Q: The target is the inhibitor I9 domain-containing protein from Rhizoctonia solani.

Target sequence: MKCYVVVFKESATKEEIEDYINRVQESGGKIKYDYSDLMKAMAVYVPHVSVQSFTNDPIVDSMEPDGVATTQD

Starting binder: MKEKFKELLESLKKMVKERMEKYESKILERMLKTIENLEKEVEADVDEKEIIKKMDELIDAMFDIFQFFPKYGNNGELYKVRNEFKELVQ

Structure prediction before any mutation:
Amino acid sequence: MKCYVVVFKESATKEEIEDYINRVQESGGKIKYDYSDLMKAMAVYVPHVSVQSFTNDPIVDSMEPDGVATTQD
Amino acid sequence: MKEKFKELLESLKKMVKERMEKYESKILERMLKTIENLEKEVEADVDEKEIIKKMDELIDAMFDIFQFFPKYGNNGELYKVRNEFKELVQ
Repeated sequence: MKCYVVVFKESATKEEIEDYINRVQESGGKIKYDYSDLMKAMAVYVPHVSVQSFTNDPIVDSMEPDGVATTQD
Repeated sequence: MKEKFKELLESLKKMVKERMEKYESKILERMLKTIENLEKEVEADVDEKEIIKKMDELIDAMFDIFQFFPKYGNNGELYKVRNEFKELVQ
């Protein structure tokens, strides 16, 4: 599993973020760092087959793998 | 203690802004906003225990997240802030 940094939309509620966490765990993923209370963000491990689903979730603003994009993109 | 919190937050904000010059990332933007909000809470004399909790968590988050956004020579600065914070709140 690869690590991703998830940034949730500012409109995301605590309940929606908790549901997201549950879905990551149900998929066989793990929460590496939970900074949702501090800044609505977290680091997660997700199975390769599930990455697109979690990235496209309506409450997600961005989901970036470690080794993030530079300005030369 | 308020002035010391402000000094530490200014140092943390500088570290984030320096990385934003090299990297485009939503997590760096969110981190900057978090620091700015905490500066407002410190200025407004919000509950000191809550500010200490948030600063501790913020510094931990920065150690974890900066691994993804390396900058030459930066680790010493974050360790210095961590140590100064621990001395301040012990």

All structures and outcomes here are computed, not measured.

What does K33M+K54I+A61K+F68Y do to the binder? K33 forms a salt bridge with target E10, K54 grazes target L38, A61 meets target Y35, and F68 rests against target V5 and D66.

A: It is predicted to weaken binding greatly. No reliable complex emerges, so the cause is unclear, though M33 cannot keep the salt bridge.

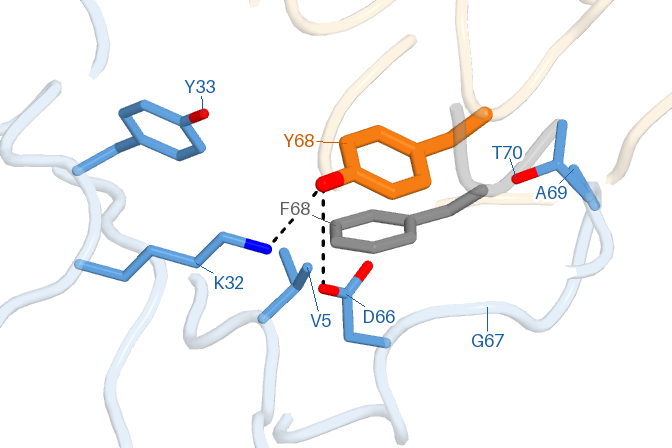
F68Y near target V5, Y33 and D66, with the old side chain gray, the new one orange and target residues blue. The close-ups each come from a single predicted structure, whose polar contacts are dashed; the text follows the consensus of the predictions, so the two can differ.

Q: And R30D+K33Q+D64Y? R30 lies against target V7 and M39 and hydrogen-bonds to the target backbone at F8, M39 and K40. D64 hydrogen-bonds to target Y33 and Y35.

A: This is expected to hurt badly, again without a dependable pose. Aspartate probably cannot replace arginine, being short and unable to donate hydrogen bonds to backbone carbonyls.

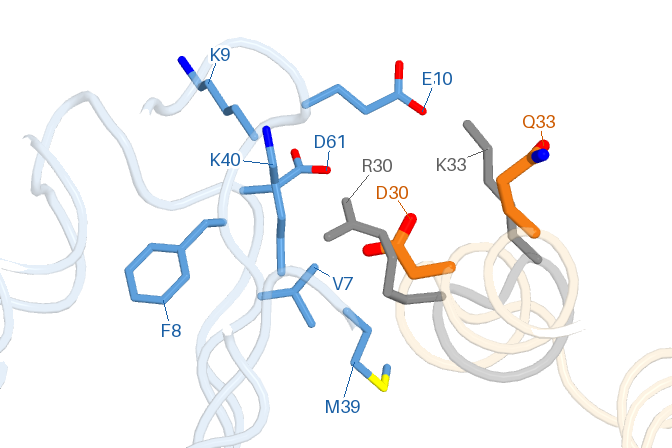
R30D and K33Q near target F8, E10, M39 and K40.

Q: What about I27V+E57D+L58Q+D64L? I27 touches target V5 and V7, E57 and more faintly L58 touch target L38, and D64 bonds to both tyrosines.

A: Binding is predicted to weaken. V27 and D57 keep their partners, but L64 only leans on target Y33, so the lost hydrogen bonds are a plausible cause.

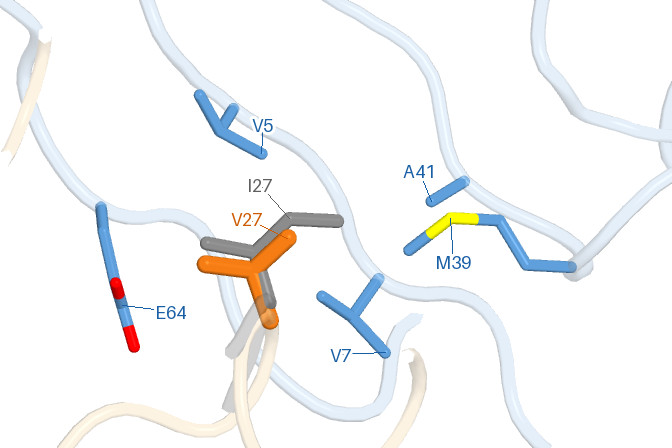
I27V beside target V5 and V7.

Q: How does E21F+R30W+M31Q+E57R fare? E21 skims target T71, R30 holds the target backbone, M31 touches target M39, and E57 touches target L38.

A: It is expected to hurt severely. W30 contacts target E10, M39 and K40 without the backbone hydrogen bonds, a loss that R57's new salt bridge to target D37 apparently cannot offset.

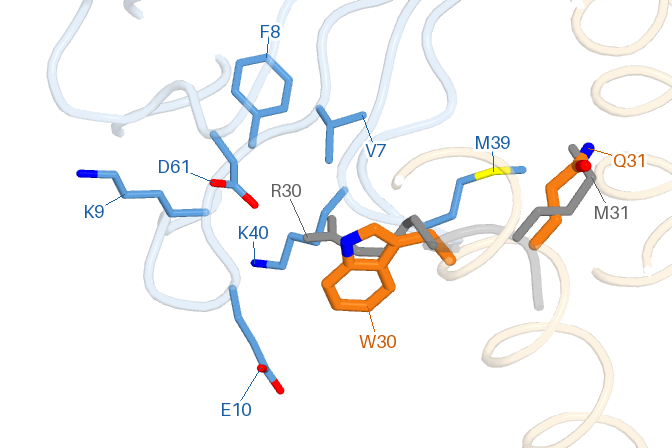
R30W and M31Q near target E10, M39 and K40.

Q: What of K33H+K54R+E57D+A61L? K33 pairs with target E10, K54 and E57 border target L38, and A61 faces target Y35.

A: The prediction is much weaker binding. L61 reaches target Y35, L38 and M39, but H33 gives up the salt bridge and R30 loses its bond to target M39. The extra bulk may disturb the fit.

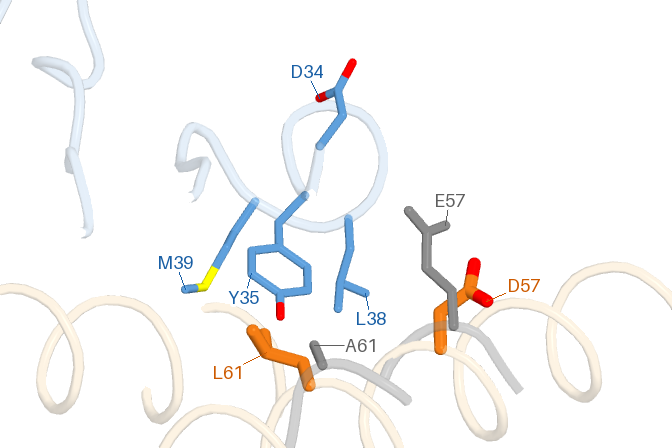
A61L and E57D near target Y35, L38 and M39.

Q: And S25T+K26R+F68L? S25 hydrogen-bonds to target E64, K26 lies along target V7 and S62, and F68 touches target V5 and D66.

A: Predicted binding is essentially unchanged, so the starting binder remains the working design. R26 gains a salt bridge to target D61, and L68 contacts target C3, Y33, D66 and G67, while T25 loses the hydrogen bond. These may cancel.

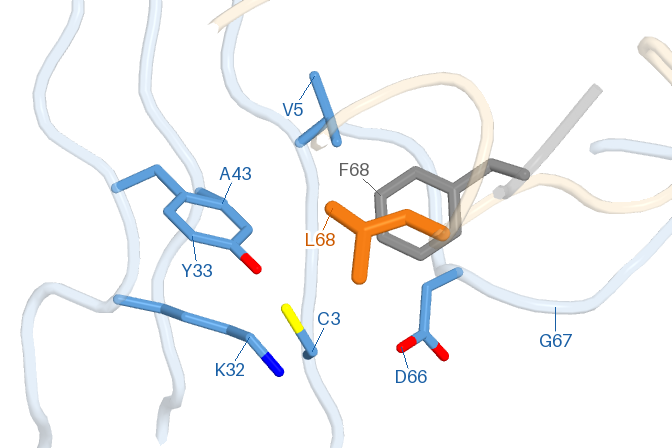
F68L near target C3, Y33, D66 and G67.

Q: What about D64N+Q67K+F69L? D64 bonds to target Y33 and Y35, Q67 grazes target Y33, and F69 has no lasting partner.

A: This is expected to help, and it becomes the working design. N64 lies against both tyrosines and bonds to target Y35, which binder D60 now also engages. K67 and L69 make little contact. Removing negative charge near target D66 may contribute, but no substitution is isolated.

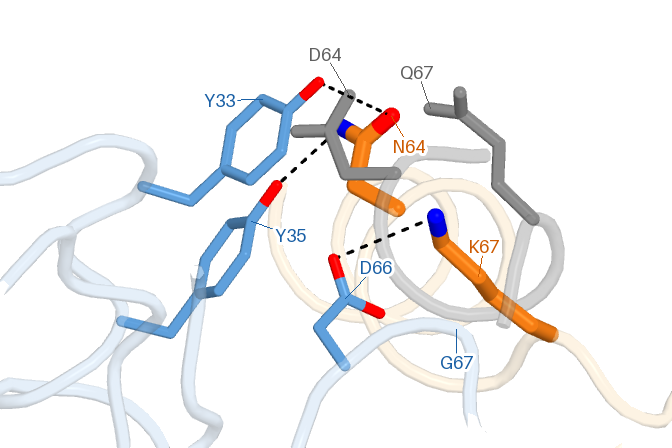
D64N and Q67K near target Y33, Y35 and D66.

Q: And F68L alone? In the working design, F68 rests against target T70.

A: It is predicted to strengthen binding and is carried forward. L68 nestles among target C3, V5, Y33 and D66, with a backbone hydrogen bond to target G67. Binder L69 now reaches target V5 and E64, and K71 pairs with that glutamate, although S25 releases it. Leucine seems to fit this hollow better than a ring; earlier, different neighbors or accompanying substitutions may have masked that.

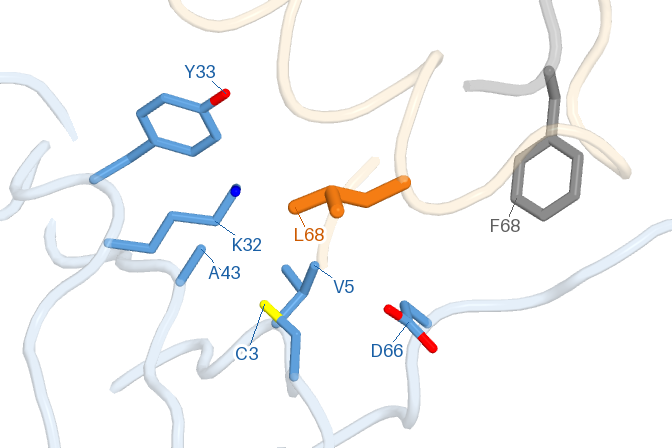
F68L near target C3, V5 and Y33, with the old binder laid onto the new pose.

Q: What does E57L+A61F+N64Y do? E57 touches target Y35 and L38, A61 touches target Y35, and N64 now bonds to both tyrosines.

A: A large weakening is predicted. Y64 stretches to target V5, A43 and D66 but drops the tyrosine hydrogen bonds, F61 reaches target M39, and L68 loses target C3. The rings probably crowd the interface.

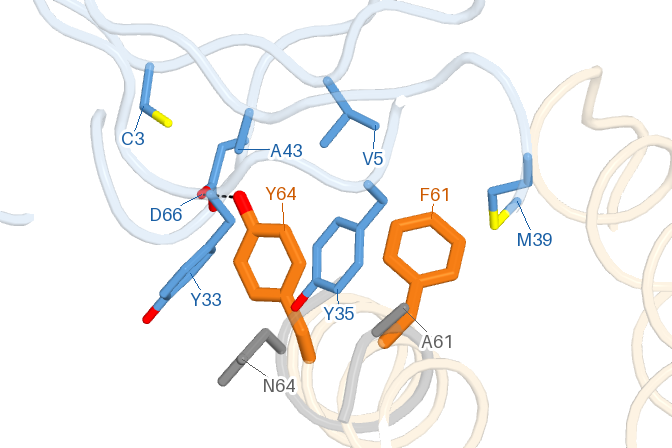
N64Y and A61F near target V5, Y33, Y35 and M39.

Q: How about K33E+K54P+E57I+L68H? K33 pairs with target E10, K54 and E57 touch target L38, and L68 fills the hollow.

A: The variant is expected to hurt greatly. E33 puts like charges together, and H68 bonds to target D66 but abandons target C3, V5 and Y33. Proline may also distort the binder's helix.

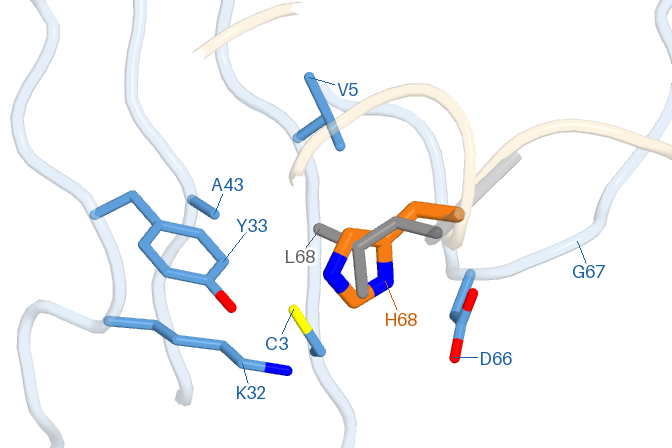
L68H near target C3, V5, Y33 and D66.

Q: And L58F+A61L+L68R+L69A? L58 grazes target L38, A61 meets target Y35, L68 occupies the hollow, and L69 touches target V5 and E64.

A: Binding is predicted to weaken sharply. The pose shifts, R68 only brushes target T70 and T71, and A69 loses contact. F58 and L61 add packing, but probably too little to replace both leucines.

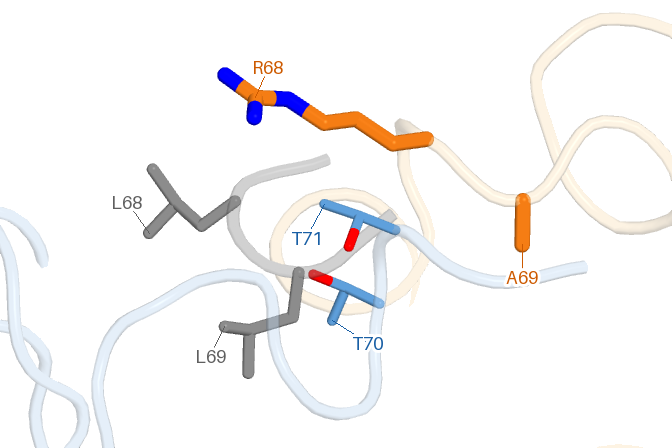
L68R and L69A near target T70 and T71, with the old binder laid onto the new pose.

Q: What of R30A+L68V+Y72W? R30 grips the target backbone, L68 sits in the hollow, and Y72 hydrogen-bonds to target E64.

A: This is expected to hurt considerably. A30 and W72 lose those bonds, and the shorter V68 misses target Y33 and G67. Each loss could contribute.

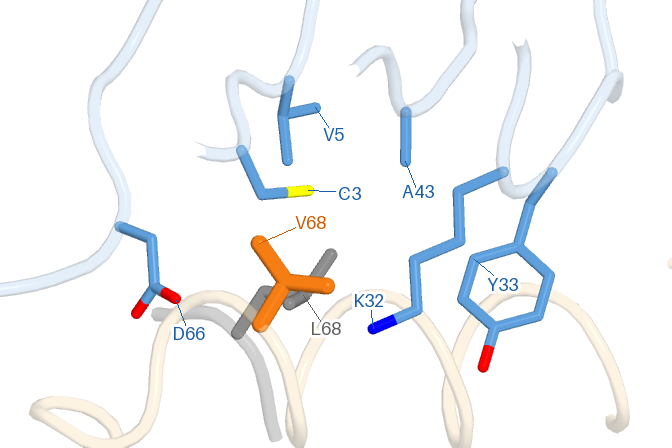
L68V near target C3, V5 and Y33.

Q: What about E39M? Binder E39 makes no lasting target contact.

A: Predicted binding hardly changes, and the working design stays. Methionine makes no lasting contact either.

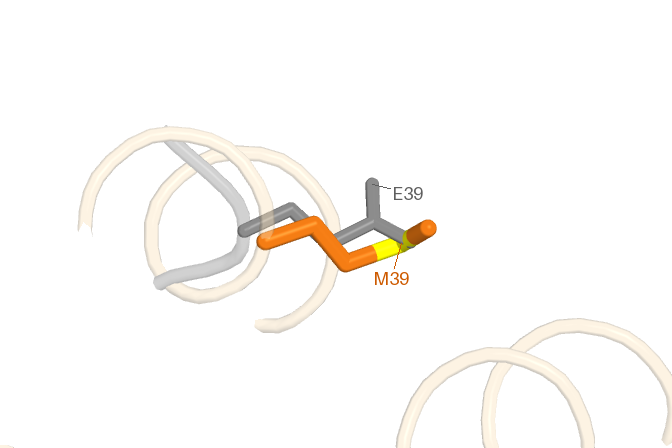
E39M, with no target residue close enough to draw.

Q: And D45G+E57T+Y72F+G76D? E57 touches target Y35 and L38, Y72 bonds to target E64, and the others have no steady partners.

A: It is expected neither to help nor hurt, and is not kept. T57 preserves both contacts. F72 loses target E64, so that bond is either dispensable or compensated here.

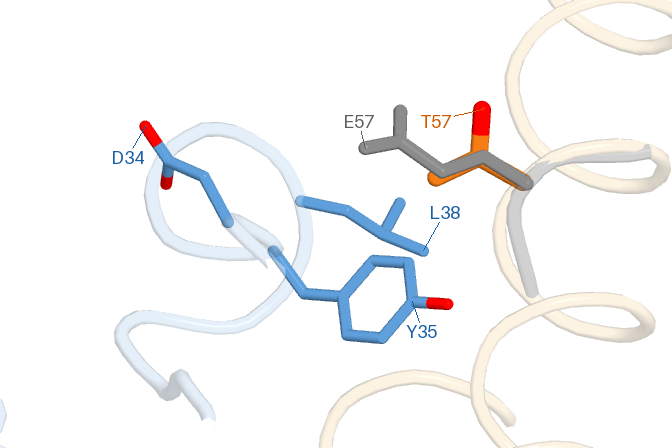
E57T beside target Y35 and L38.

Q: How does E39M+D56A+E57T+L78V fare? Only E57 has steady partners, target Y35 and L38.

A: It is predicted to strengthen binding, and all four substitutions enter the working design. T57 keeps both contacts, while binder D60 gains packing and a backbone hydrogen bond with target Y35. Shedding acidic side chains may suit this acidic target, but the contacts don't identify which substitution matters.

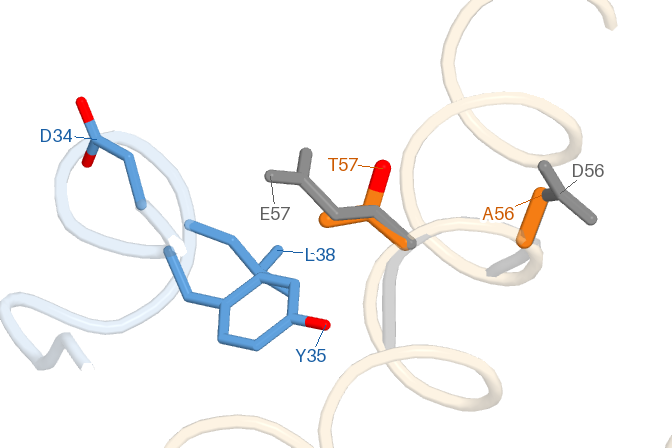
E57T and D56A near target D34, Y35 and L38.

Q: What about K26M+K54Y+T57V+Y72F? K26 lies along target V7, D61 and S62, K54 and T57 touch target L38, and Y72 bonds to target E64.

A: This is expected to hurt. M26 and V57 keep their contacts, while Y54 only skims target L38 and F72 loses target E64. Since Y72F also appears in a neutral variant, losing the two lysines may matter more.

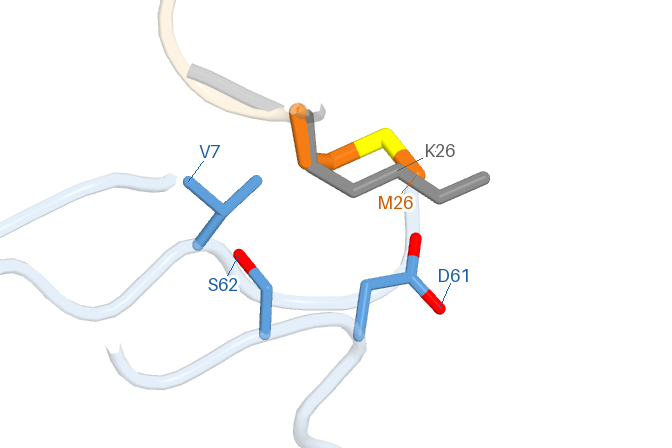
K26M beside target V7, D61 and S62.

Q: Which design is best overall?

A: The one carrying E39M+D56A+E57T+D64N+Q67K+F68L+F69L+L78V, predicted to bind far more strongly than the start.

Its sequence: MKEKFKELLESLKKMVKERMEKYESKILERMLKTIENLMKEVEADVDEKEIIKKMATLIDAMFNIFKLLPKYGNNGEVYKVRNEFKELVQ

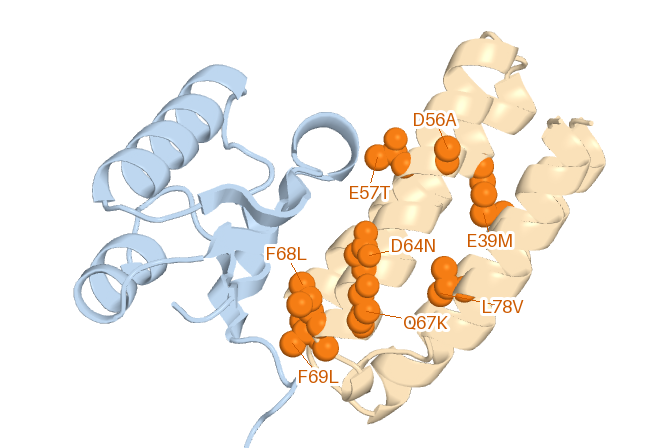
The final complex, with the target pale blue, the binder pale orange and side chains that differ from the start as orange spheres.

Q: What does this target want from a binder?

A: The predictions favor leucine at binder position 68, in the hollow by target C3, V5 and Y33, with I27 and L69 also covering target V5. They favor arginine at 30 for the target backbone and lysine at 33 for target E10. Around the target's tyrosines, they favor a small residue at 61 and compact hydrogen-bonding side chains such as D60 and N64. Binder T34, K54 and T57 flank target L38, while K26 and K71 face target D61 and E64.

They disfavor replacing R30 or K33, adding bulk at 61 or 64, and putting polar or charged residues at 68. Most of these lessons come from combined substitutions; the preference for leucine over phenylalanine at 68 has the most direct support.